# Fitting a helical minibinder to a Swt1-like HEPN domain

How can a small protein cover a surface that mixes greasy side chains, exposed backbone and charges of both signs? Nonpolar groups favor burial, while polar groups need partners to replace the water they lose. That is the problem posed by this site on a Swt1-like HEPN domain-containing protein from Bacillaceae.

Target sequence: MNTTEFMKEAYGVLYEIETGLRQYIELTMKTTYGVGWFIKAPLTMKYKPYTKHFDNFDYHELISMLRAYSCFDDIPKGVYSQLLMTVPTRNKIAHCKIVNEAEKVELQDTYKLLLKYISLPDEIIS

Starting binder, 89 residues: NDEELREELEDVAFWFDEAARELREAGARDASSYREIAEALIMAAPYFKSPIAREVHYNKLKQLLKSSGVLSDEEIEELLEEFRRVVQQ

Backbone model:
Amino acid sequence: MNTTEFMKEAYGVLYEIETGLRQYIELTMKTTYGVGWFIKAPLTMKYKPYTKHFDNFDYHELISMLRAYSCFDDIPKGVYSQLLMTVPTRNKIAHCKIVNEAEKVELQDTYKLLLKYISLPDEIIS
Amino acid sequence: NDEELREELEDVAFWFDEAARELREAGARDASSYREIAEALIMAAPYFKSPIAREVHYNKLKQLLKSSGVLSDEEIEELLEEFRRVVQQ
């Protein structure tokens, strides 16, 4: 596998993690706080209000939300820690720096772990 | 000060941009969704210290509710009165 193909695969895994996490957070927050959740949730917690759109939250900001609100308490601290460990790898990819095999495997393992909490296969044969 | 006012006016504008986005994503054309967003915007009102920013916030809320097409004048006035009450705390 050449470097370009390797980096495209690493980016693809990161894309799945980041978009999946964003979708999961948005759905969970809407369920908990309703329409207006982005305004209401920080005020309810007595946090500083958000000053940029949720679509513009960076990867580390999404990860931080998992510890900011009790609706995410079902996510183990170890999952949060493993997501944080991928931030340097994510930043390398964002700056077009080459990641190594261990960093790509870290992303793949993180994605597999995250899927246990943000979506499950639902294939039932009756 | 002038910098604090500028920041508060920017935050008010942001709140209403966010409200519009959430209504679009919900596919909301019903009274319930407009009331939910109005309650969130009312909850946000005491955050701003400037009388100017609070007046802009009030007027933008009034415009949002009047433009909804799904709230009666009575429902709109109830929400605007709640805004006034929350700001007076």
């Amino acid at each position: 596998m050449n470097t370009t193909e390797f980096m495209k695969e690493a980016y693809g895994v990161l894309y799945e993690i980041e978009t999946g996490l964003r979708q999961y957070i948005e759905l969970t927050m809407k369920t908990t706080y309703g329409v207006g959740w982005f305004i209401k949730a920080p005020l309810t917690m007595k946090y500083k209000p958000y000053t940029k759109h949720f679509d513009n939250f960076d990867y580390h900001e999404l990860i931080s939300m998992l510890r900011a609100y009790s609706c995410f308490d079902d996510i183990p601290k170890g999952v949060y820690s493993q997501l944080l460990m991928t931030v340097p790898t994510r930043n390398k990819i964002a700056h077009c720096k080459i990641v190594n095999e261990a960093e790509k495997v870290e992303l793949q393992d993180t994605y597999k772990l995250l899927l246990k909490y943000i979506s499950l296969p639902d294939e039932i044969i009756s | 000060n002038d910098e604090e006012l500028r920041e508060e006016l920017e935050d008010v504008a942001f709140w209403f941009d966010e409200a519009a986005r959430e209504l679009r994503e919900a596919g909301a054309r019903d009274a319930s969704s407009y009331r939910e967003i109005a309650e969130a915007l009312i909850m946000a009102a005491p955050y701003f210290k400037s009388p100017i920013a609070r007046e802009v916030h009030y007027n933008k809320l009034k415009q949002l509710l009047k433009s909804s097409g799904v709230l009666s004048d009575e429902e709109i006035e109830e929400l605007l009165e709640e805004f006034r009450r929350v700001v007076q705390q």

The binder's first two helices face a helical stretch of the target that includes Phe38, Ile39 and Leu43, along with loops at Gly34–Gly36 and Pro49–His53. Each design makes replacements in the parent sequence, the best binder so far, and is compared with it. All structures and binding outcomes here come from computation, not experiment.

## S33T

What does an extra methyl group do at binder position 33, in helix 2?

Result: The ranking is about the same. Threonine, like serine, only grazes target Val35, and the parent sequence stays.

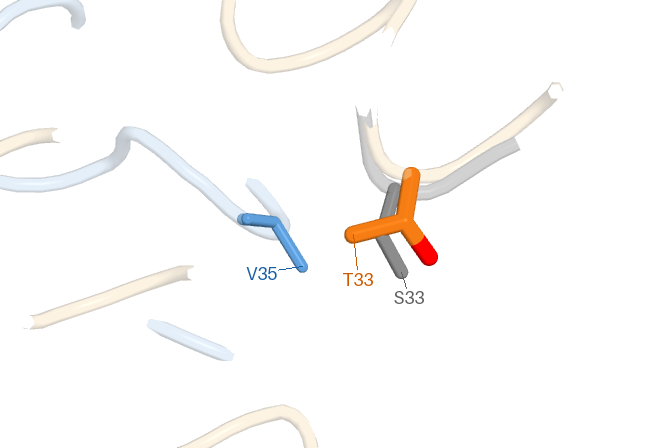
S33T near target Val35, with the old side chain gray, the new one orange and target residues blue. Throughout, dashed lines are the polar contacts of just the one model drawn; a bond that most other predictions lack is treated as absent in the text.

## W15L + M43F + S50F

What happens when helix 1 loses an aromatic side chain while helix 2 and a loop each gain one?

Result: Predicted affinity holds steady, so none is kept. Binder Trp15 lies against target Pro49, whereas Leu15 meets Ile39. Phe43 covers target Leu43 and Thr44 as methionine does, and neither residue at binder position 50 makes lasting contact. Opposing effects could be hidden here.

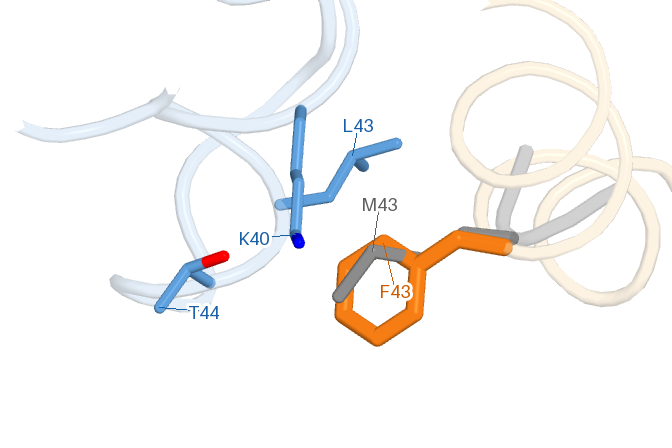
M43F with target Lys40, Leu43 and Thr44.

## A26E

How does a new negative charge in helix 1 fare?

Result: This design ranks level with the parent sequence, which stays. Where alanine only brushes target Val35, Glu26 packs against it and forms a salt bridge with target Lys30. However, binder Glu22 loses hydrogen bonds to the backbone of target Trp37 and Phe38, possibly offsetting the gain.

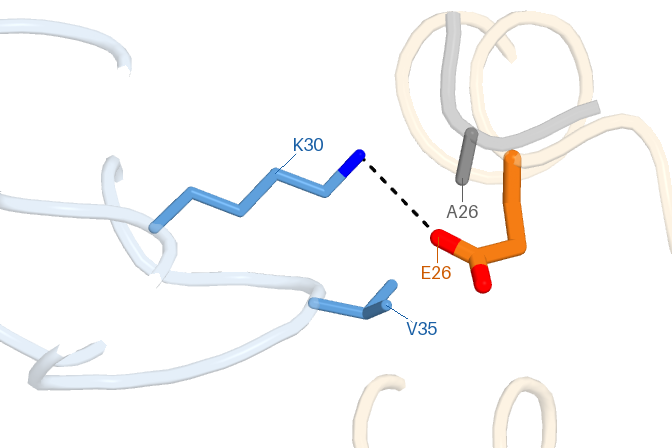
A26E with target Lys30 and Val35.

## E18K + E22D + E25R

What follows from reversing two charges in helix 1 and shortening the acid between them?

Result: Predicted affinity hardly moves, and the replacements are dropped. Arg25 turns a like-charge encounter with target Glu26 and Asp55 into salt bridges. Lys18 still lies against target Phe38 but loses glutamate's hydrogen bond to His53, and the shorter Asp22 gives up the bonds to the target's Gly36–Phe38 backbone. The gains and losses may cancel.

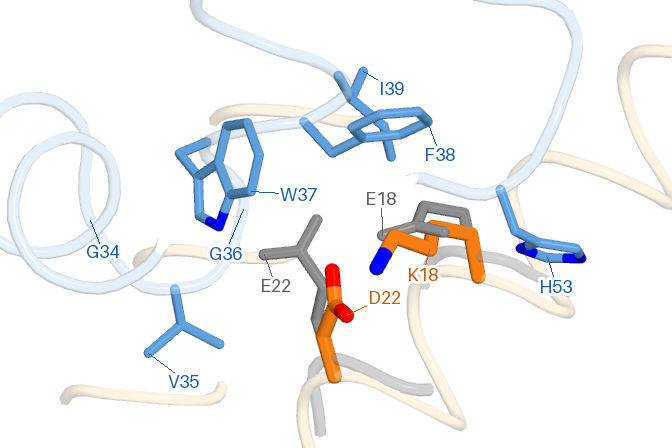
E22D and E18K beside target Gly34–Ile39 and His53.

## F14L + D17P + A40S

How do leucine and proline in helix 1 combine with serine in helix 2?

Result: The design ranks lower and is discarded. Binder Phe14 spans target Phe38 and Tyr50–His53, but leucine misses Phe38 and Tyr50. Pro17 loses a faint contact with target His53 and may strain its helix, since proline lacks a backbone NH. Ser40 keeps target Ile39 and trades Lys40 for Gly36. Any of these could contribute.

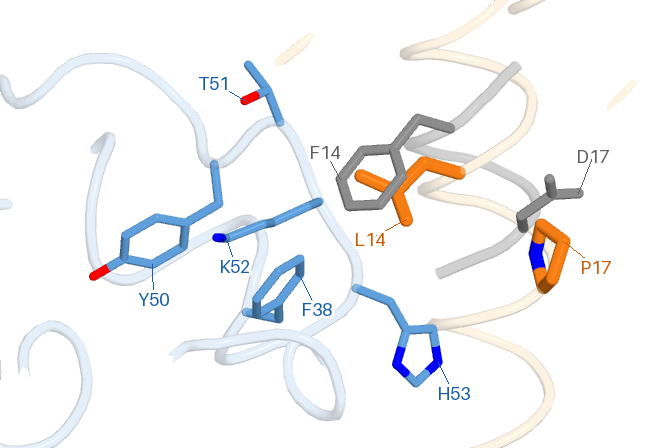
F14L and D17P with target Phe38 and Tyr50–His53.

## L41M

Does a more flexible nonpolar side chain matter at position 41 in helix 2?

Result: The ranking barely shifts, leaving the parent sequence in place. Methionine rests against target Ile39 just as leucine does, so this spot seems to accept either shape.

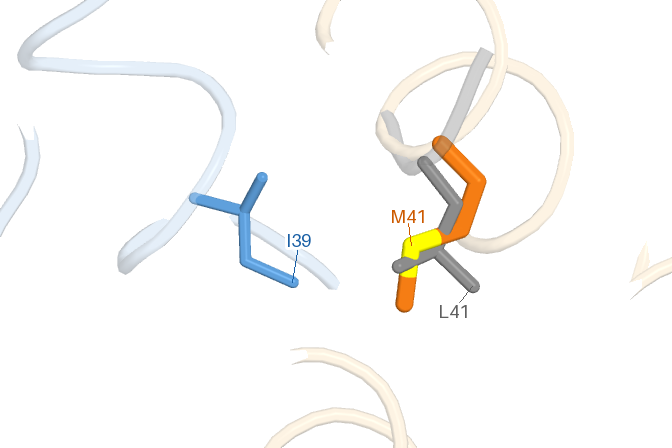
L41M beside target Ile39.

## F14W + E22K + S33I

What comes of a larger ring and a charge reversal in helix 1, plus isoleucine in helix 2?

Result: Predicted affinity falls, and all three are set aside. Despite its size, Trp14 holds only target Thr51 and Lys52. Lys22 pairs with target Glu26 but gives up glutamate's backbone hydrogen bonds. Ile33 settles against target Val35 while binder Glu36 loses its packing there. Poorer ring fit is one plausible cause, though it is not isolated.

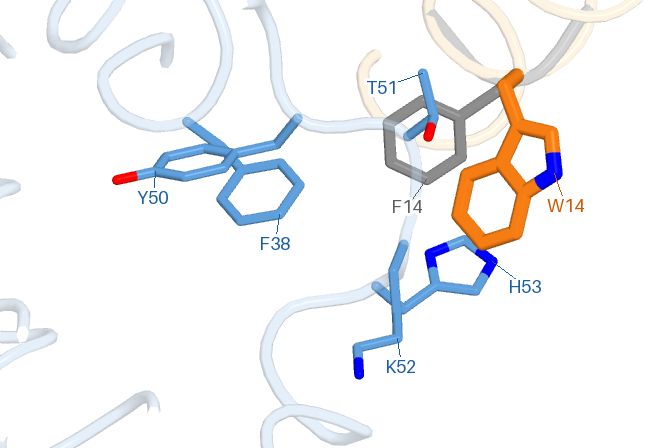
F14W with target Phe38 and Tyr50–His53.

## E18R + E36L + A40L

How does the binder respond to arginine in helix 1 and two leucines in helix 2?

Result: It ranks far lower, and the parent sequence stays. The complex cannot be modelled reliably, so the new contacts are unknown. In the parent sequence, Glu18 bonds to target His53, Glu36 bonds to the backbone of target Val35, and Ala40 sits against target Ile39 and Lys40. Lost bonds or crowding at position 40 are possible explanations.

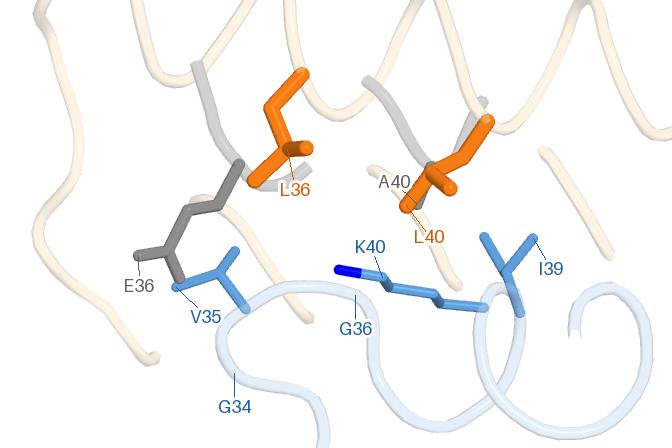
A40L and E36L with target Gly34–Gly36, Ile39 and Lys40.

## D17L

What if an acid in helix 1 becomes nonpolar?

Result: Predicted affinity is essentially unchanged, so aspartate remains. Asp17 only skims target His53 and leucine finds no consistent partner, leaving little to lose or gain.

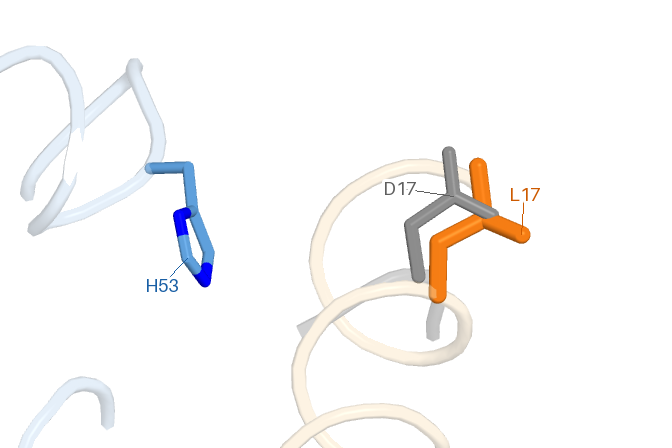
D17L near target His53.

## F14S

What does a small polar side chain do at position 14 in helix 1?

Result: Predicted affinity falls sharply, and phenylalanine stays. Serine loses target Phe38 and Tyr50 and scarcely reaches Thr51–His53. Binder Trp15 gains a hydrogen bond to the backbone of target Tyr50, which evidently cannot compensate. This single replacement points to the phenyl ring as an anchor.

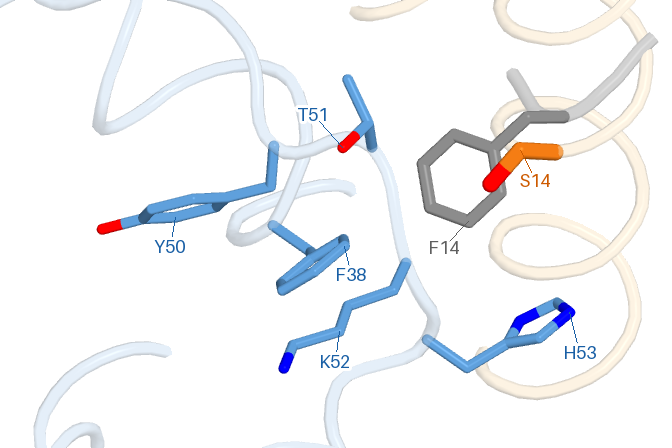
F14S with target Phe38 and Tyr50–His53.

## W15L

How does leucine at position 15 in helix 1 fare on its own?

Result: The design ranks higher and becomes the parent sequence. Binder residue 15 exchanges target Pro49 for Ile39, and the compact aliphatic side chain probably suits that nonpolar neighbor. Elsewhere, binder Met43 gains contact with target Lys40, while binder Leu41 loses Ile39.

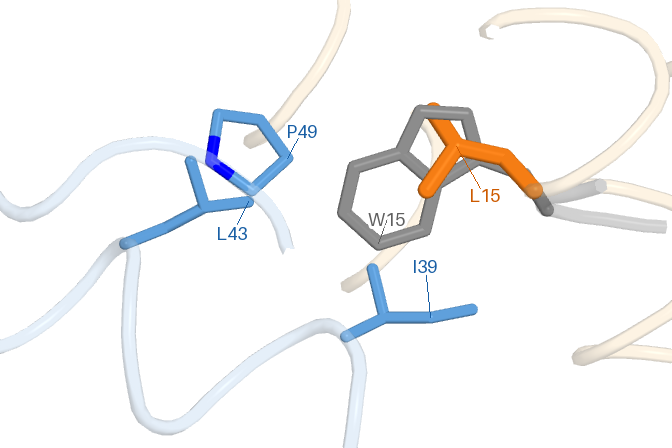
W15L with target Ile39, Leu43 and Pro49.

## F14T + E18Q + A26V

With Leu15 in place, what do threonine, glutamine and valine do along helix 1?

Result: This combination ranks lower and is not carried forward. Thr14 retains only target Lys52. Gln18 keeps target Phe38 and the His53 hydrogen bond but loses Ile39. Val26 packs against target Val35, and binder Glu25 and Glu36 gain salt bridges to target Lys30 and Lys40, respectively. Given the serine result, the missing ring is the likeliest cause.

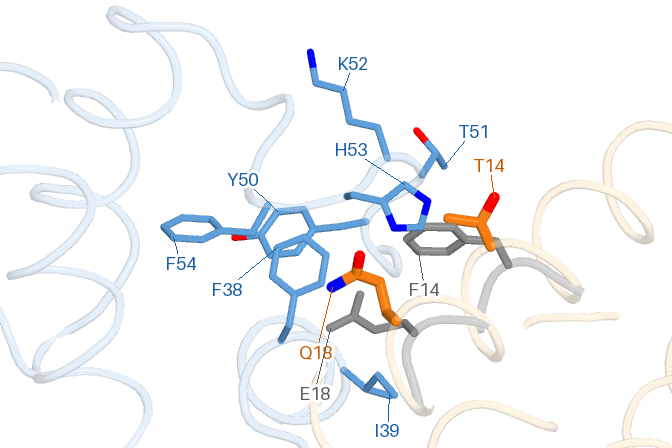
F14T and E18Q with target Phe38, Ile39 and Tyr50–Phe54.

## M43F

What does phenylalanine at position 43 in helix 2 do as a single replacement?

Result: Predicted affinity falls steeply, so methionine stays. Binder Met43 lies against target Lys40 and Leu43, whereas the ring meets Leu43 and Thr44. A rigid ring may fit less well, but the contacts do not explain so large a drop. The earlier design with both Leu15 and Phe43, plus S50F, matched the start, so context may matter.

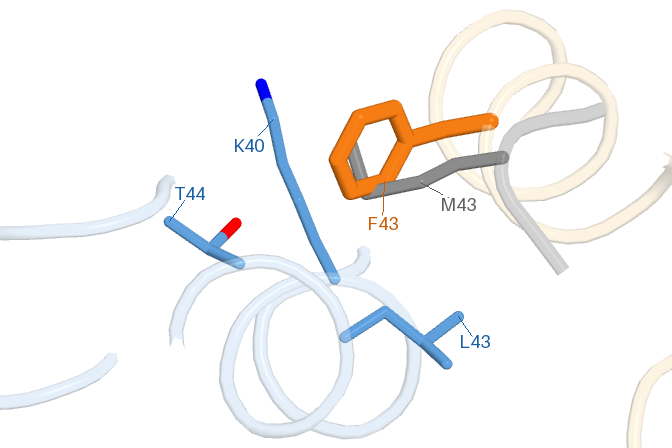
M43F with target Lys40, Leu43 and Thr44.

## E18V

What happens when the glutamate at position 18 in helix 1 becomes a small nonpolar residue?

Result: Predicted affinity rises, and Val18 joins Leu15 in the parent sequence. Valine keeps the packing against target Phe38 and Ile39, probably sparing the cost of holding a charge beside them. It cannot hydrogen-bond to target His53, but binder Asp17 takes over that role, and binder Leu41 returns to Ile39.

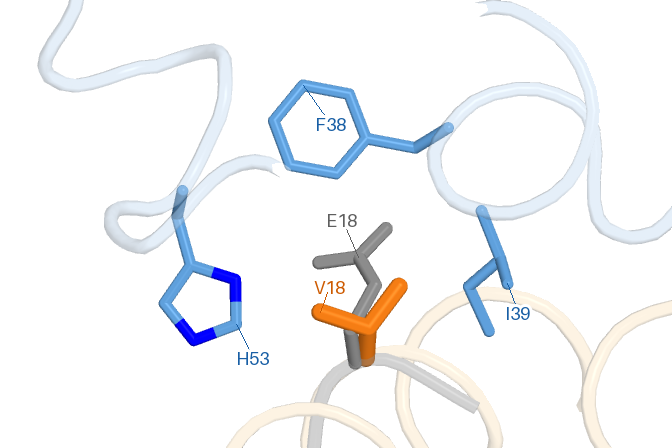
E18V with target Phe38, Ile39 and His53.

## D11L + A26E + I37M

How do leucine and glutamate in helix 1 work with methionine in helix 2?

Result: The design ranks higher, and all three enter the parent sequence. Asp11 hardly reaches target Thr51, whereas Leu11 lies against Pro49. Met37 extends isoleucine's contact with target Val35 to Gly36, and binder Val18 now meets target His53. Binder Glu26 pairs with target Lys30, again as binder Glu22 loses two backbone bonds. Since A26E alone made little difference earlier, the added nonpolar packing may be responsible, but no one replacement can be credited.

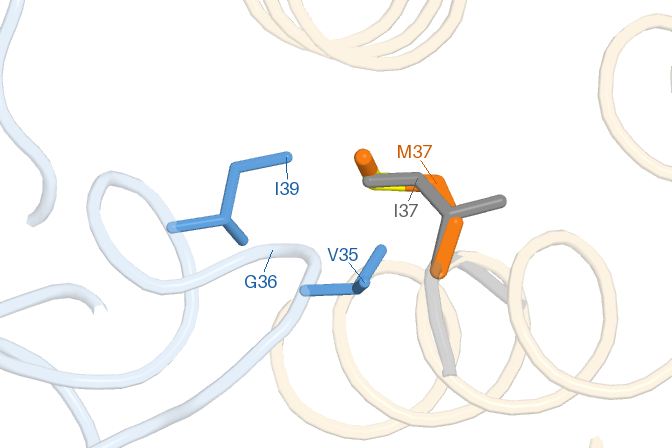
I37M with target Val35, Gly36 and Ile39.

## F14S

How does serine at position 14 fare now that helix 1 has more nonpolar residues?

Result: It ranks far lower and is discarded. The ring's broad contact shrinks to a brush with target Thr51. Binder Asp17 also loses its bond to target His53, and binder Val18 loses Ile39, suggesting that Phe14 helps seat its neighbors.

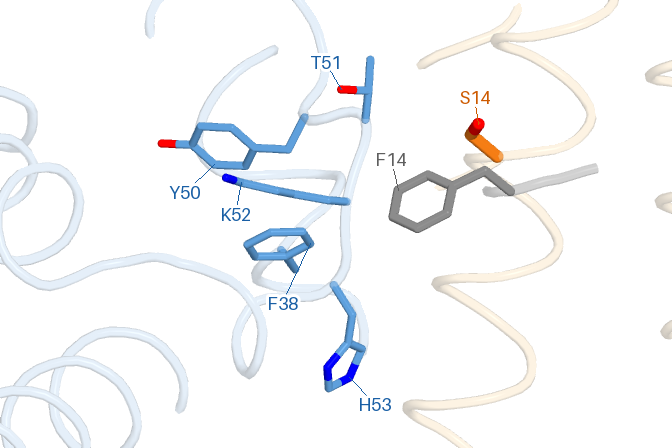
F14S with target Phe38 and Tyr50–His53.

## F14R + V18R + L41I

What is the effect of two arginines in helix 1 and isoleucine in helix 2?

Result: Predicted affinity falls a long way, and the parent sequence stands. Arg14 replaces the ring's packing with a hydrogen bond to the backbone of target Thr51. Arg18 keeps target Phe38 but loses Ile39 and His53, and Ile41 only grazes Ile39. Binder Leu11 and Asp17 lose their partners too. Long charged side chains seem poorly suited to this patch, though the effects cannot be separated.

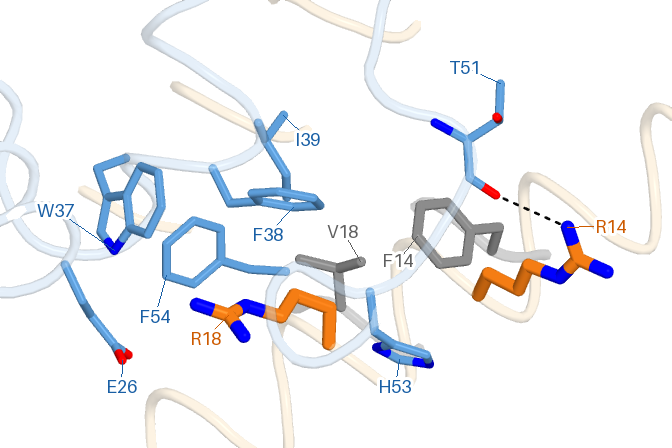
V18R and F14R with target Glu26, Trp37–Ile39, Thr51, His53 and Phe54.

## E36K

Does reversing the charge at position 36 in helix 2 matter?

Result: The ranking stays about even, and glutamate is retained. Lysine still lies against target Val35 but loses the hydrogen bond to its backbone, so that bond appears dispensable.

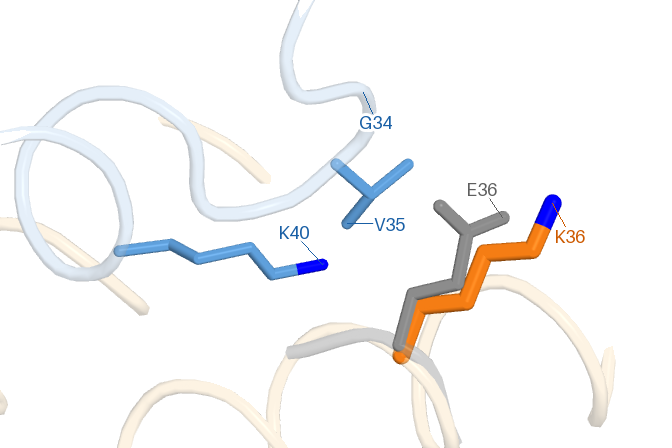
E36K with target Gly34, Val35 and Lys40.

## The best design

The best design carries D11L + W15L + E18V + A26E + I37M. It ranks far higher than the start, and its interface is predicted with confidence.

Final sequence: NDEELREELELVAFLFDVAARELREEGARDASSYREMAEALIMAAPYFKSPIAREVHYNKLKQLLKSSGVLSDEEIEELLEEFRRVVQQ

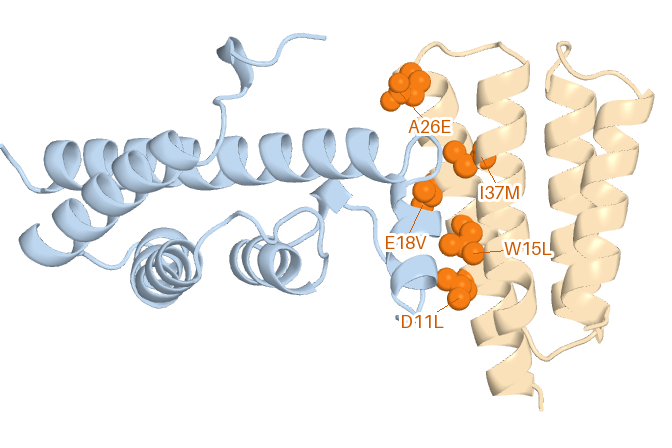
The whole final complex, with the target pale blue, the binder pale orange and side chains that differ from the start as orange spheres.

## What this target wants

Above all, the predictions favor phenylalanine at binder position 14, spanning target Phe38 and Tyr50–His53. Every design that replaces it ranks lower. Nearby, they favor compact aliphatic side chains, with Leu15 and Val18 each raising predicted affinity alone. Leu11 against target Pro49 and Met37 against target Val35 and Gly36 are supported only as a group with Glu26.

In helix 2, the models favor Met43 against target Lys40 and Leu43, and accept leucine or methionine at position 41. Small Ala40 is worth keeping, although it is never varied alone.

Polar contacts complete the modelled interface. Binder Asp17 and Arg21 bond to target His53, Arg21 also pairs with target Asp55, and binder Glu22 bonds to the backbone of target Gly36. Yet added salt bridges bring no clear predicted gain by themselves, and positions 33 and 36 tolerate the single replacements tried.

The predictions argue against removing the ring at position 14 or placing one at 43. More tentatively, they disfavor arginine at 18, proline at 17 and bulk at 40, each seen only alongside other replacements.